# Side-chain swaps in an antibody Fv against a bacterial EndoU protein

Target, an EndoU nuclease domain-containing protein from Bacillaceae: MEGNSKEGWKHIVDGHVIGKKGKTLFPKHMGEGEIKNLIMESVEKGGIRTKHPDGTMEYVYNPNKYGISEMITIVSKDGIIRTSYPTKGISVVTKQ

Starting Fv: VH: QITLKESGPTLVKPTQTLTLTCTFSGFLHSISSIQASWIRQPPGKALEWLASINYQDDNFYNPSLKSRLTVTKDTSKNQVVLTMTNMDPVDTATYYCARIFMDALDYWGQGTLVTVSS VL: DIQMTQSPSSLSTSVGDRVTITCRASQDIDDDLAWYQQKPGKAPKLLIYDADYLGSGVASRFSGSGSGTDFTFTISSLQPEDVATYFCQQSDDQAWTFGQGTKLEIK

Computed backbone of the complex, before any changes:
């Protein structure tokens, strides 16, 4: 459980690539590698919006590429990416 | 640390419209990406989800109440506003706002009791 | 919409005992389930999200498990401050629903 990045990636895919109703989607033209690279970039270059008492961090990043202007990445205290999703941009749509 | 506070009337009459405001504070960076929900709880009863608003200000409503509900966000004031029309005594409840985090509600306001009575 | 049924409706047990509360969904909700604690006169507090992830600042005696339709919430060793009502909540679709609650008391 702790440190399992596969569950994190599956969660991102199910919610924000394939998508669930009401969730924002990564642009359809992005491949898996591009999405993963962008998520890692968001932690490297983004700013922390909130640090939770358990050490979980919320990163906000403005990539200004792929039609994404803002995204959020949630990282555990151990550095494991829990989830990530685009929030704004000309190519960011909410699933129906 | 993020905090939420509900404000609005505590007593309304039947048929009146209720307007409640949730004010967010404690963000360190940006609030433009807030997701929030409104939840109510009649005295001694279960929690009932009313409405949510997402990152792009899309609205989601409890289907049984949809015709009576409106939720909006004012990012300049760090506020989310709930409007509920045609109030009835059965709507007497404590009304909460909460932040959505990982599809759960991690920060809640203290709640405000709204009594609907003649 | 997805109905959530909790068992038991109320529970009275001793300090130090293991407490188990269950939640059943009317359809498969994957692991999109949260557990909340609500003390009298207070707002709910998130304990568990995604079925088994501990919420921020939540004591390690609390845990969750399950997937699909059957979920379990456990307190490994009941403490006096754990007297509360506990609710499960599904987030699999946008019409979120809560269980009816389980009132936990100490003998």

Binder residues carry H: or L: for the heavy or light chain, and target residues have no prefix. Numbering is sequential along each chain. All structures and binding effects here are computed, not measured.

The site spans several strands and their neighbouring loops. At the start, CDR-H1 gathers around Arg49, CDR-H2 covers Tyr85 and Thr87, and CDR-H3 meets His52, Glu58 and Ile74. H:Asp103 and L:Asp32 form salt bridges with Lys23 and Lys20, respectively.

## L:G55K

With L:G55K, the binder is expected to bind less tightly than the starting Fv. L:Gly55 in CDR-L2 has no stable target contact, and the mutant gives no reliable bound arrangement to explain the loss. The starting Fv remains the working design.

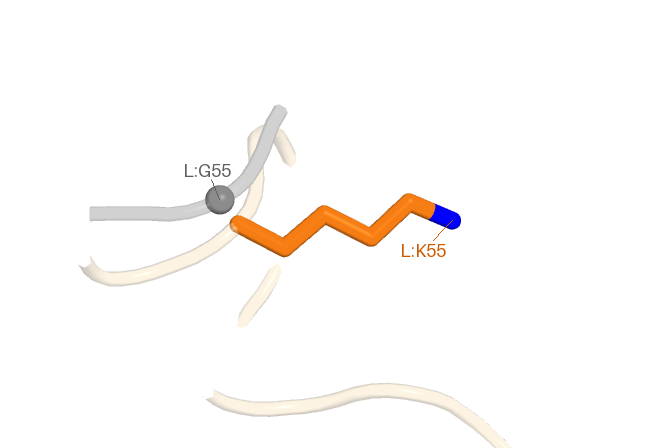
L:G55K, with the old residue gray and the new one orange; target residues, blue in other close-ups, are too distant to appear. Throughout, dashed lines are the polar contacts of just the one model drawn; the description keeps to bonds found in a majority of the models.

## H:S30N

Predicted engagement of the target by the H:S30N mutant persists about unchanged. Neither polar side chain holds the target from this CDR-H1 position, and H:Phe27 loses its contact with Arg49 at no evident cost. Serine stays.

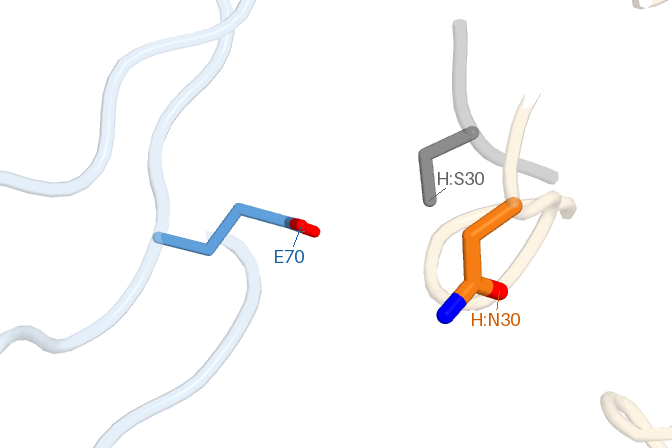
H:S30N with target Glu70.

## H:Q35E

Versus the working design, H:Q35E is predicted to bind better. Neither residue at this CDR-H1 position touches the target steadily, and L:Gln94 loses contact with Gly22, so contacts do not explain the gain. A negative charge may suit the site's lysines and arginines from a distance. The swap is carried forward.

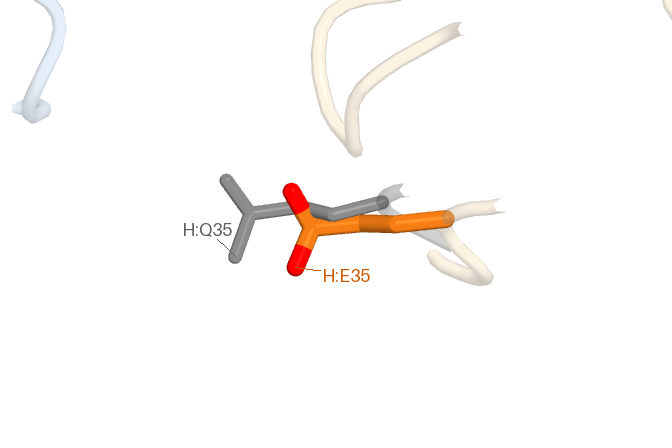
H:Q35E, with no target residue near enough to draw.

## H:H29W

H:H29W is expected to weaken binding. In CDR-H1, histidine rests against Arg49, while tryptophan also reaches Val60. H:Ser33 gains a backbone hydrogen bond with Arg49, but H:Tyr55 stops packing against Thr24. The larger ring may shift how the heavy chain sits, and it is dropped.

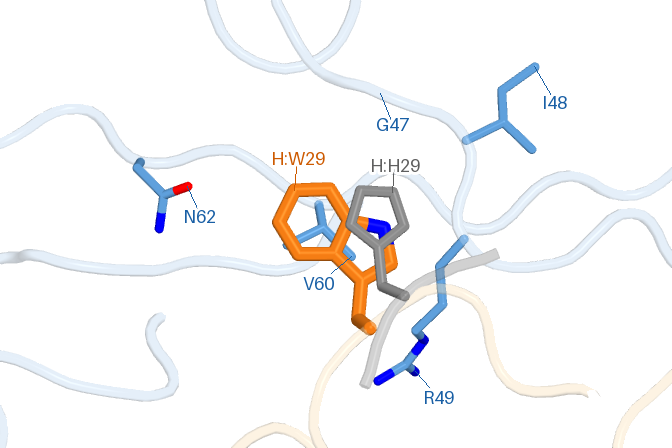
H:H29W with target Ile48, Arg49 and Val60.

## H:Y55L

With H:Y55L, the binder is expected to bind less tightly. H:Tyr55 in CDR-H2 lies against Thr24, Tyr85 and Thr87 and hydrogen-bonds to Thr24. Leucine keeps only Thr87, probably because it lacks the ring's reach and the hydroxyl. Tyrosine stays.

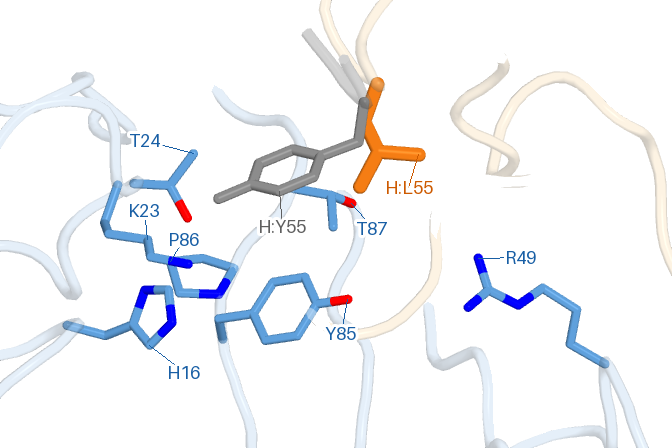
H:Y55L with target Thr24, Tyr85 and Thr87.

## L:D50S

Modelled engagement by the L:D50S mutant holds about level. The CDR-L2 aspartate has no steady partner, whereas serine makes a backbone hydrogen bond with Lys6, and H:Ser33 picks up Thr87. These additions bring no clear benefit, so the swap is set aside.

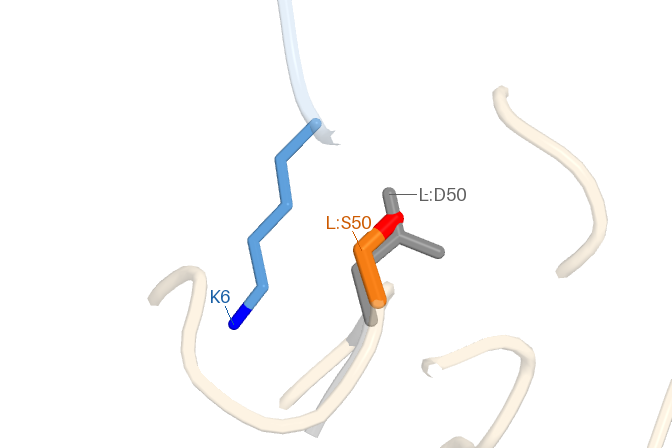
L:D50S with target Lys6.

## L:Y53W

Versus the working design, L:Y53W is predicted to bind about equally well. Tyrosine in CDR-L2 touches Glu7, and tryptophan adds Lys6. Elsewhere, H:Leu28 gains Ile48 and H:Ser33 gains Thr87. Extra ring surface against flexible, charged loop residues may be worth little. Tyrosine stays.

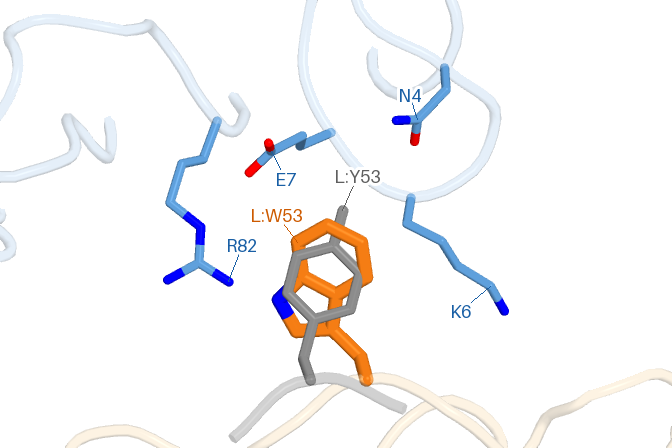
L:Y53W with target Lys6, Glu7 and Arg82.

## H:A36V

H:A36V is expected to improve binding greatly. Neither residue makes a lasting target contact from this end of CDR-H1. However, H:His29 now meets Val60, H:Ser33 forms a backbone hydrogen bond with Arg49, and H:Tyr55 reaches Ile72, while H:Gln56 loses its hydrogen bond to Thr94. Valine plausibly fills space within the heavy domain and settles the loops. It joins H:Glu35 in the working design.

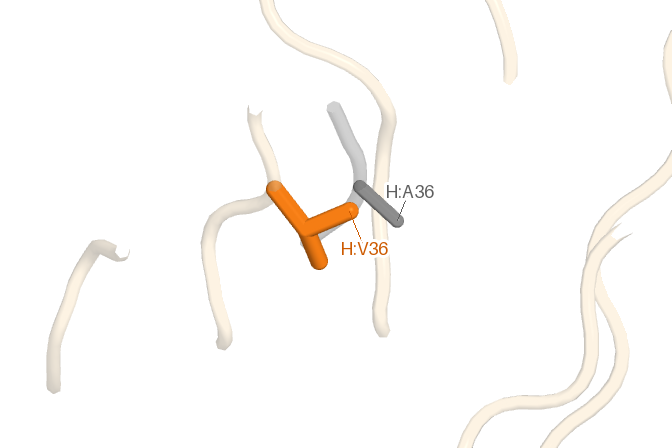
H:A36V, with no target residue near enough to draw.

## H:F101R

With H:F101R, the binder is expected to bind far less tightly. H:Phe101 in CDR-H3 sits against His52, Glu58 and Ile74. Arginine keeps Ile74 and forms a salt bridge with Glu58, while H:Tyr107 takes up His52. Since H:Arg99 already pairs with Glu58, another partly buried positive charge may cost more than it returns. The swap is dropped.

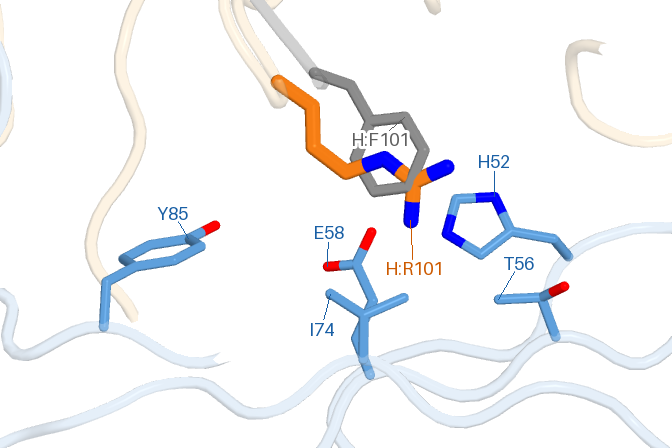
H:F101R with target His52, Glu58 and Ile74.

## H:F101S

Predicted engagement by the H:F101S mutant is essentially unchanged. Serine only grazes Glu58 and Ile74, and L:Ser56 loses its packing against Asp54. Yet H:Met102 moves onto Ile74 and H:Tyr107 onto His52, so neighbours appear able to cover for the ring when its replacement is small and neutral. Phenylalanine stays.

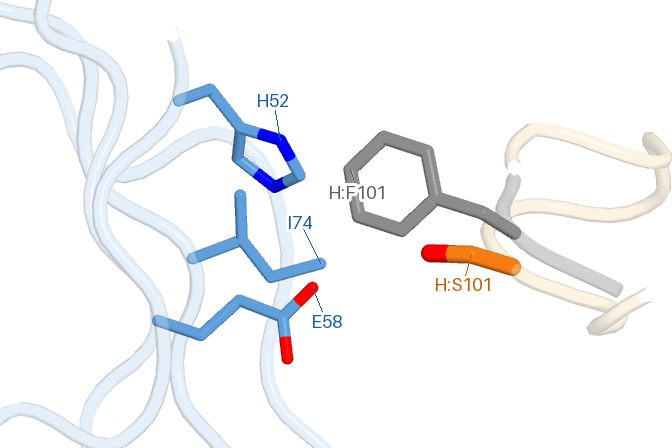
H:F101S with target His52, Glu58 and Ile74.

## H:D106Y

Versus the working design, H:D106Y is predicted to bind worse. It removes a CDR-H3 negative charge close to Glu58, but tyrosine finds no steady partner. Contacts reshuffle: gains include H:Met102 on Ile74, while H:His29 loses Val60 and H:Ser33 loses its bond with Arg49. The aspartate may help shape the loops despite the apparent repulsion, and it stays.

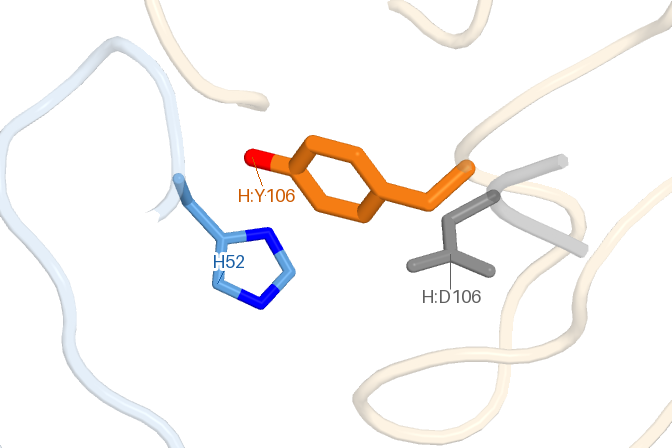
H:D106Y with target His52.

## H:F27Q

H:F27Q is expected to weaken binding sharply. H:Phe27 in CDR-H1 lies against Arg49, which glutamine only brushes. H:Leu28 also loses its packing and main-chain hydrogen bond with Arg49, and H:Ile2 leaves Thr50. The ring probably holds this stretch against the target strand, and it is retained.

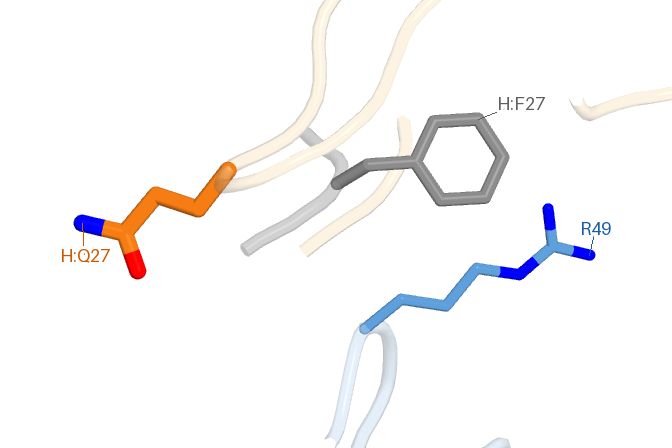
H:F27Q with target Arg49.

## H:E35Q

With H:E35Q, which restores the starting residue, the binder is expected to bind far less tightly. The position still lacks a stable target contact, but H:His29 loses Val60 and L:Gln94 stops packing against Lys21. The side chains are similar in size, which again suggests an indirect role for charge. Glutamate stays.

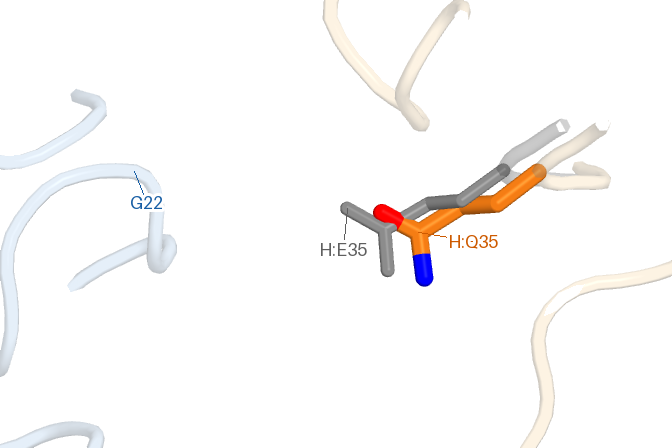
H:E35Q with target Gly22.

## L:S56R

Modelled engagement by the L:S56R mutant wanes sharply. L:Ser56 in CDR-L2 hydrogen-bonds to the backbone and side chain of Asp54. Arginine trades these bonds for one to His52 and spreads over His52, Asp54 and Thr56. H:Tyr107 also gains His52, while H:Phe101 loses His52 and Glu58. The long side chain seems to disrupt a close polar fit, and it is dropped.

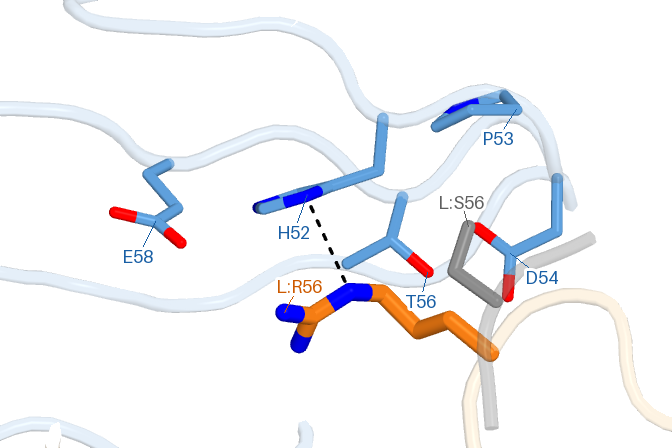
L:S56R with target His52, Asp54 and Thr56.

## H:I34V

Versus the working design, H:I34V is predicted to bind far worse. The CDR-H1 isoleucine has no steady target contact and valine merely skims Arg49, so contacts leave the loss unexplained. The missing methyl group may support the loop from within. Isoleucine stays.

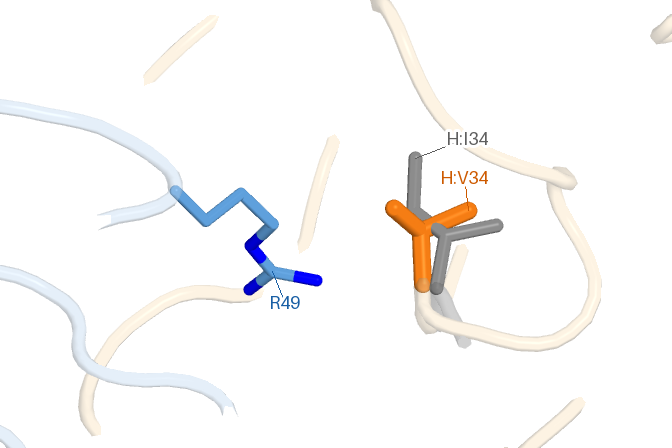
H:I34V with target Arg49.

## H:I31V

H:I31V is expected to leave binding about as is. H:Ile31 in CDR-H1 touches Val60 and Glu70, and the shorter valine holds neither, suggesting that these contacts contribute little. The working design is unchanged.

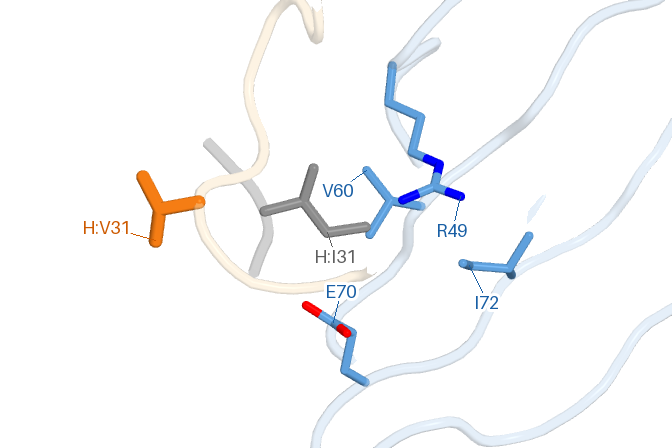
H:I31V with target Val60 and Glu70.

## H:Y55N

With H:Y55N, the binder is expected to bind less tightly. H:Tyr55 now covers Ile72, Tyr85 and Thr87 and hydrogen-bonds to Tyr85. Asparagine keeps only Thr87, and the bonds from H:Ser33 to Arg49 and H:Asn54 to Thr94 disappear. Like leucine, it seems too short to span the patch. Tyrosine stays.

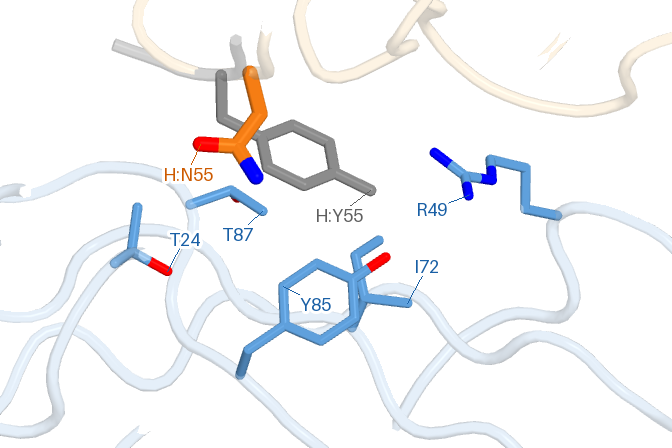
H:Y55N with target Ile72, Tyr85 and Thr87.

## H:L28N

Predicted engagement by the H:L28N mutant falls steeply. H:Leu28 in CDR-H1 nestles against Arg49 and Thr50, its backbone hydrogen-bonded to that of Arg49. Asparagine hardly reaches Arg49. Although H:His29 gains a bond to Thr50, it loses Val60, H:Phe27 loses Arg49 and H:Ile2 loses Thr50. Leucine's nonpolar bulk probably anchors the whole segment, and it is retained.

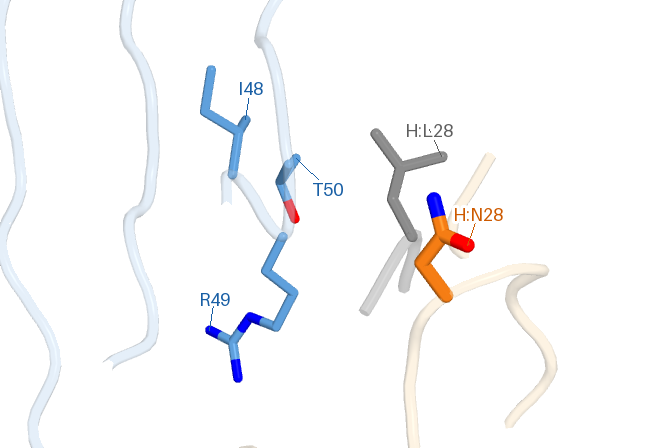
H:L28N with target Ile48, Arg49 and Thr50.

## The final design: H:Q35E and H:A36V

The best design overall carries H:Q35E and H:A36V. It is predicted to bind far better than the starting Fv, and its interface is modelled with confidence.

Final Fv: VH: QITLKESGPTLVKPTQTLTLTCTFSGFLHSISSIEVSWIRQPPGKALEWLASINYQDDNFYNPSLKSRLTVTKDTSKNQVVLTMTNMDPVDTATYYCARIFMDALDYWGQGTLVTVSS VL: DIQMTQSPSSLSTSVGDRVTITCRASQDIDDDLAWYQQKPGKAPKLLIYDADYLGSGVASRFSGSGSGTDFTFTISSLQPEDVATYFCQQSDDQAWTFGQGTKLEIK

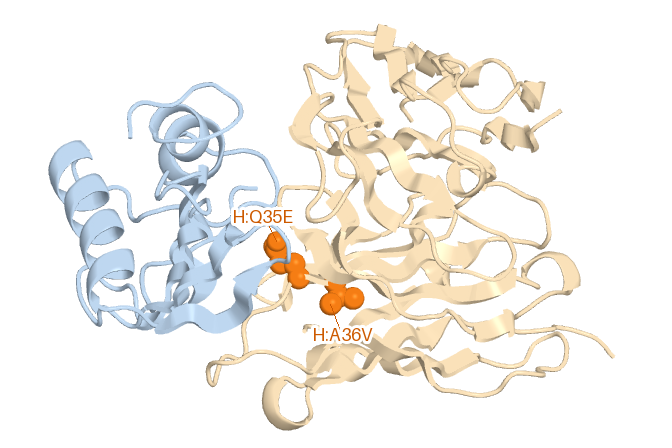
The final complex, with the target pale blue, the binder pale orange, and the H:Q35E and H:A36V side chains as orange spheres.

## What this target wants

The predictions favor an aromatic H:Phe27 and a nonpolar H:Leu28 against the strand bearing Arg49 and Thr50, a tyrosine at H:55 spanning Ile72, Tyr85 and Thr87, and a small hydrogen-bonding L:Ser56 beside Asp54. Acidic binder residues also pair with Lys6, Lys20 and Lys23, though no swap tests those salt bridges.

Behind the contacts, the predictions favor isoleucine at H:34, a negative charge at H:35 and valine at H:36, probably for loop support and electrostatics. They also prefer aspartate to tyrosine at H:106. There is more latitude at H:30, H:31, L:50 and L:53, and H:101 accepts phenylalanine or serine.

They disfavor shorter side chains at H:55, polar amides at H:27 or H:28, tryptophan at H:29, and long positive side chains at H:101, L:55 or L:56. An added contact or salt bridge is not enough on its own: both predicted gains come from positions with no steady hold on the target.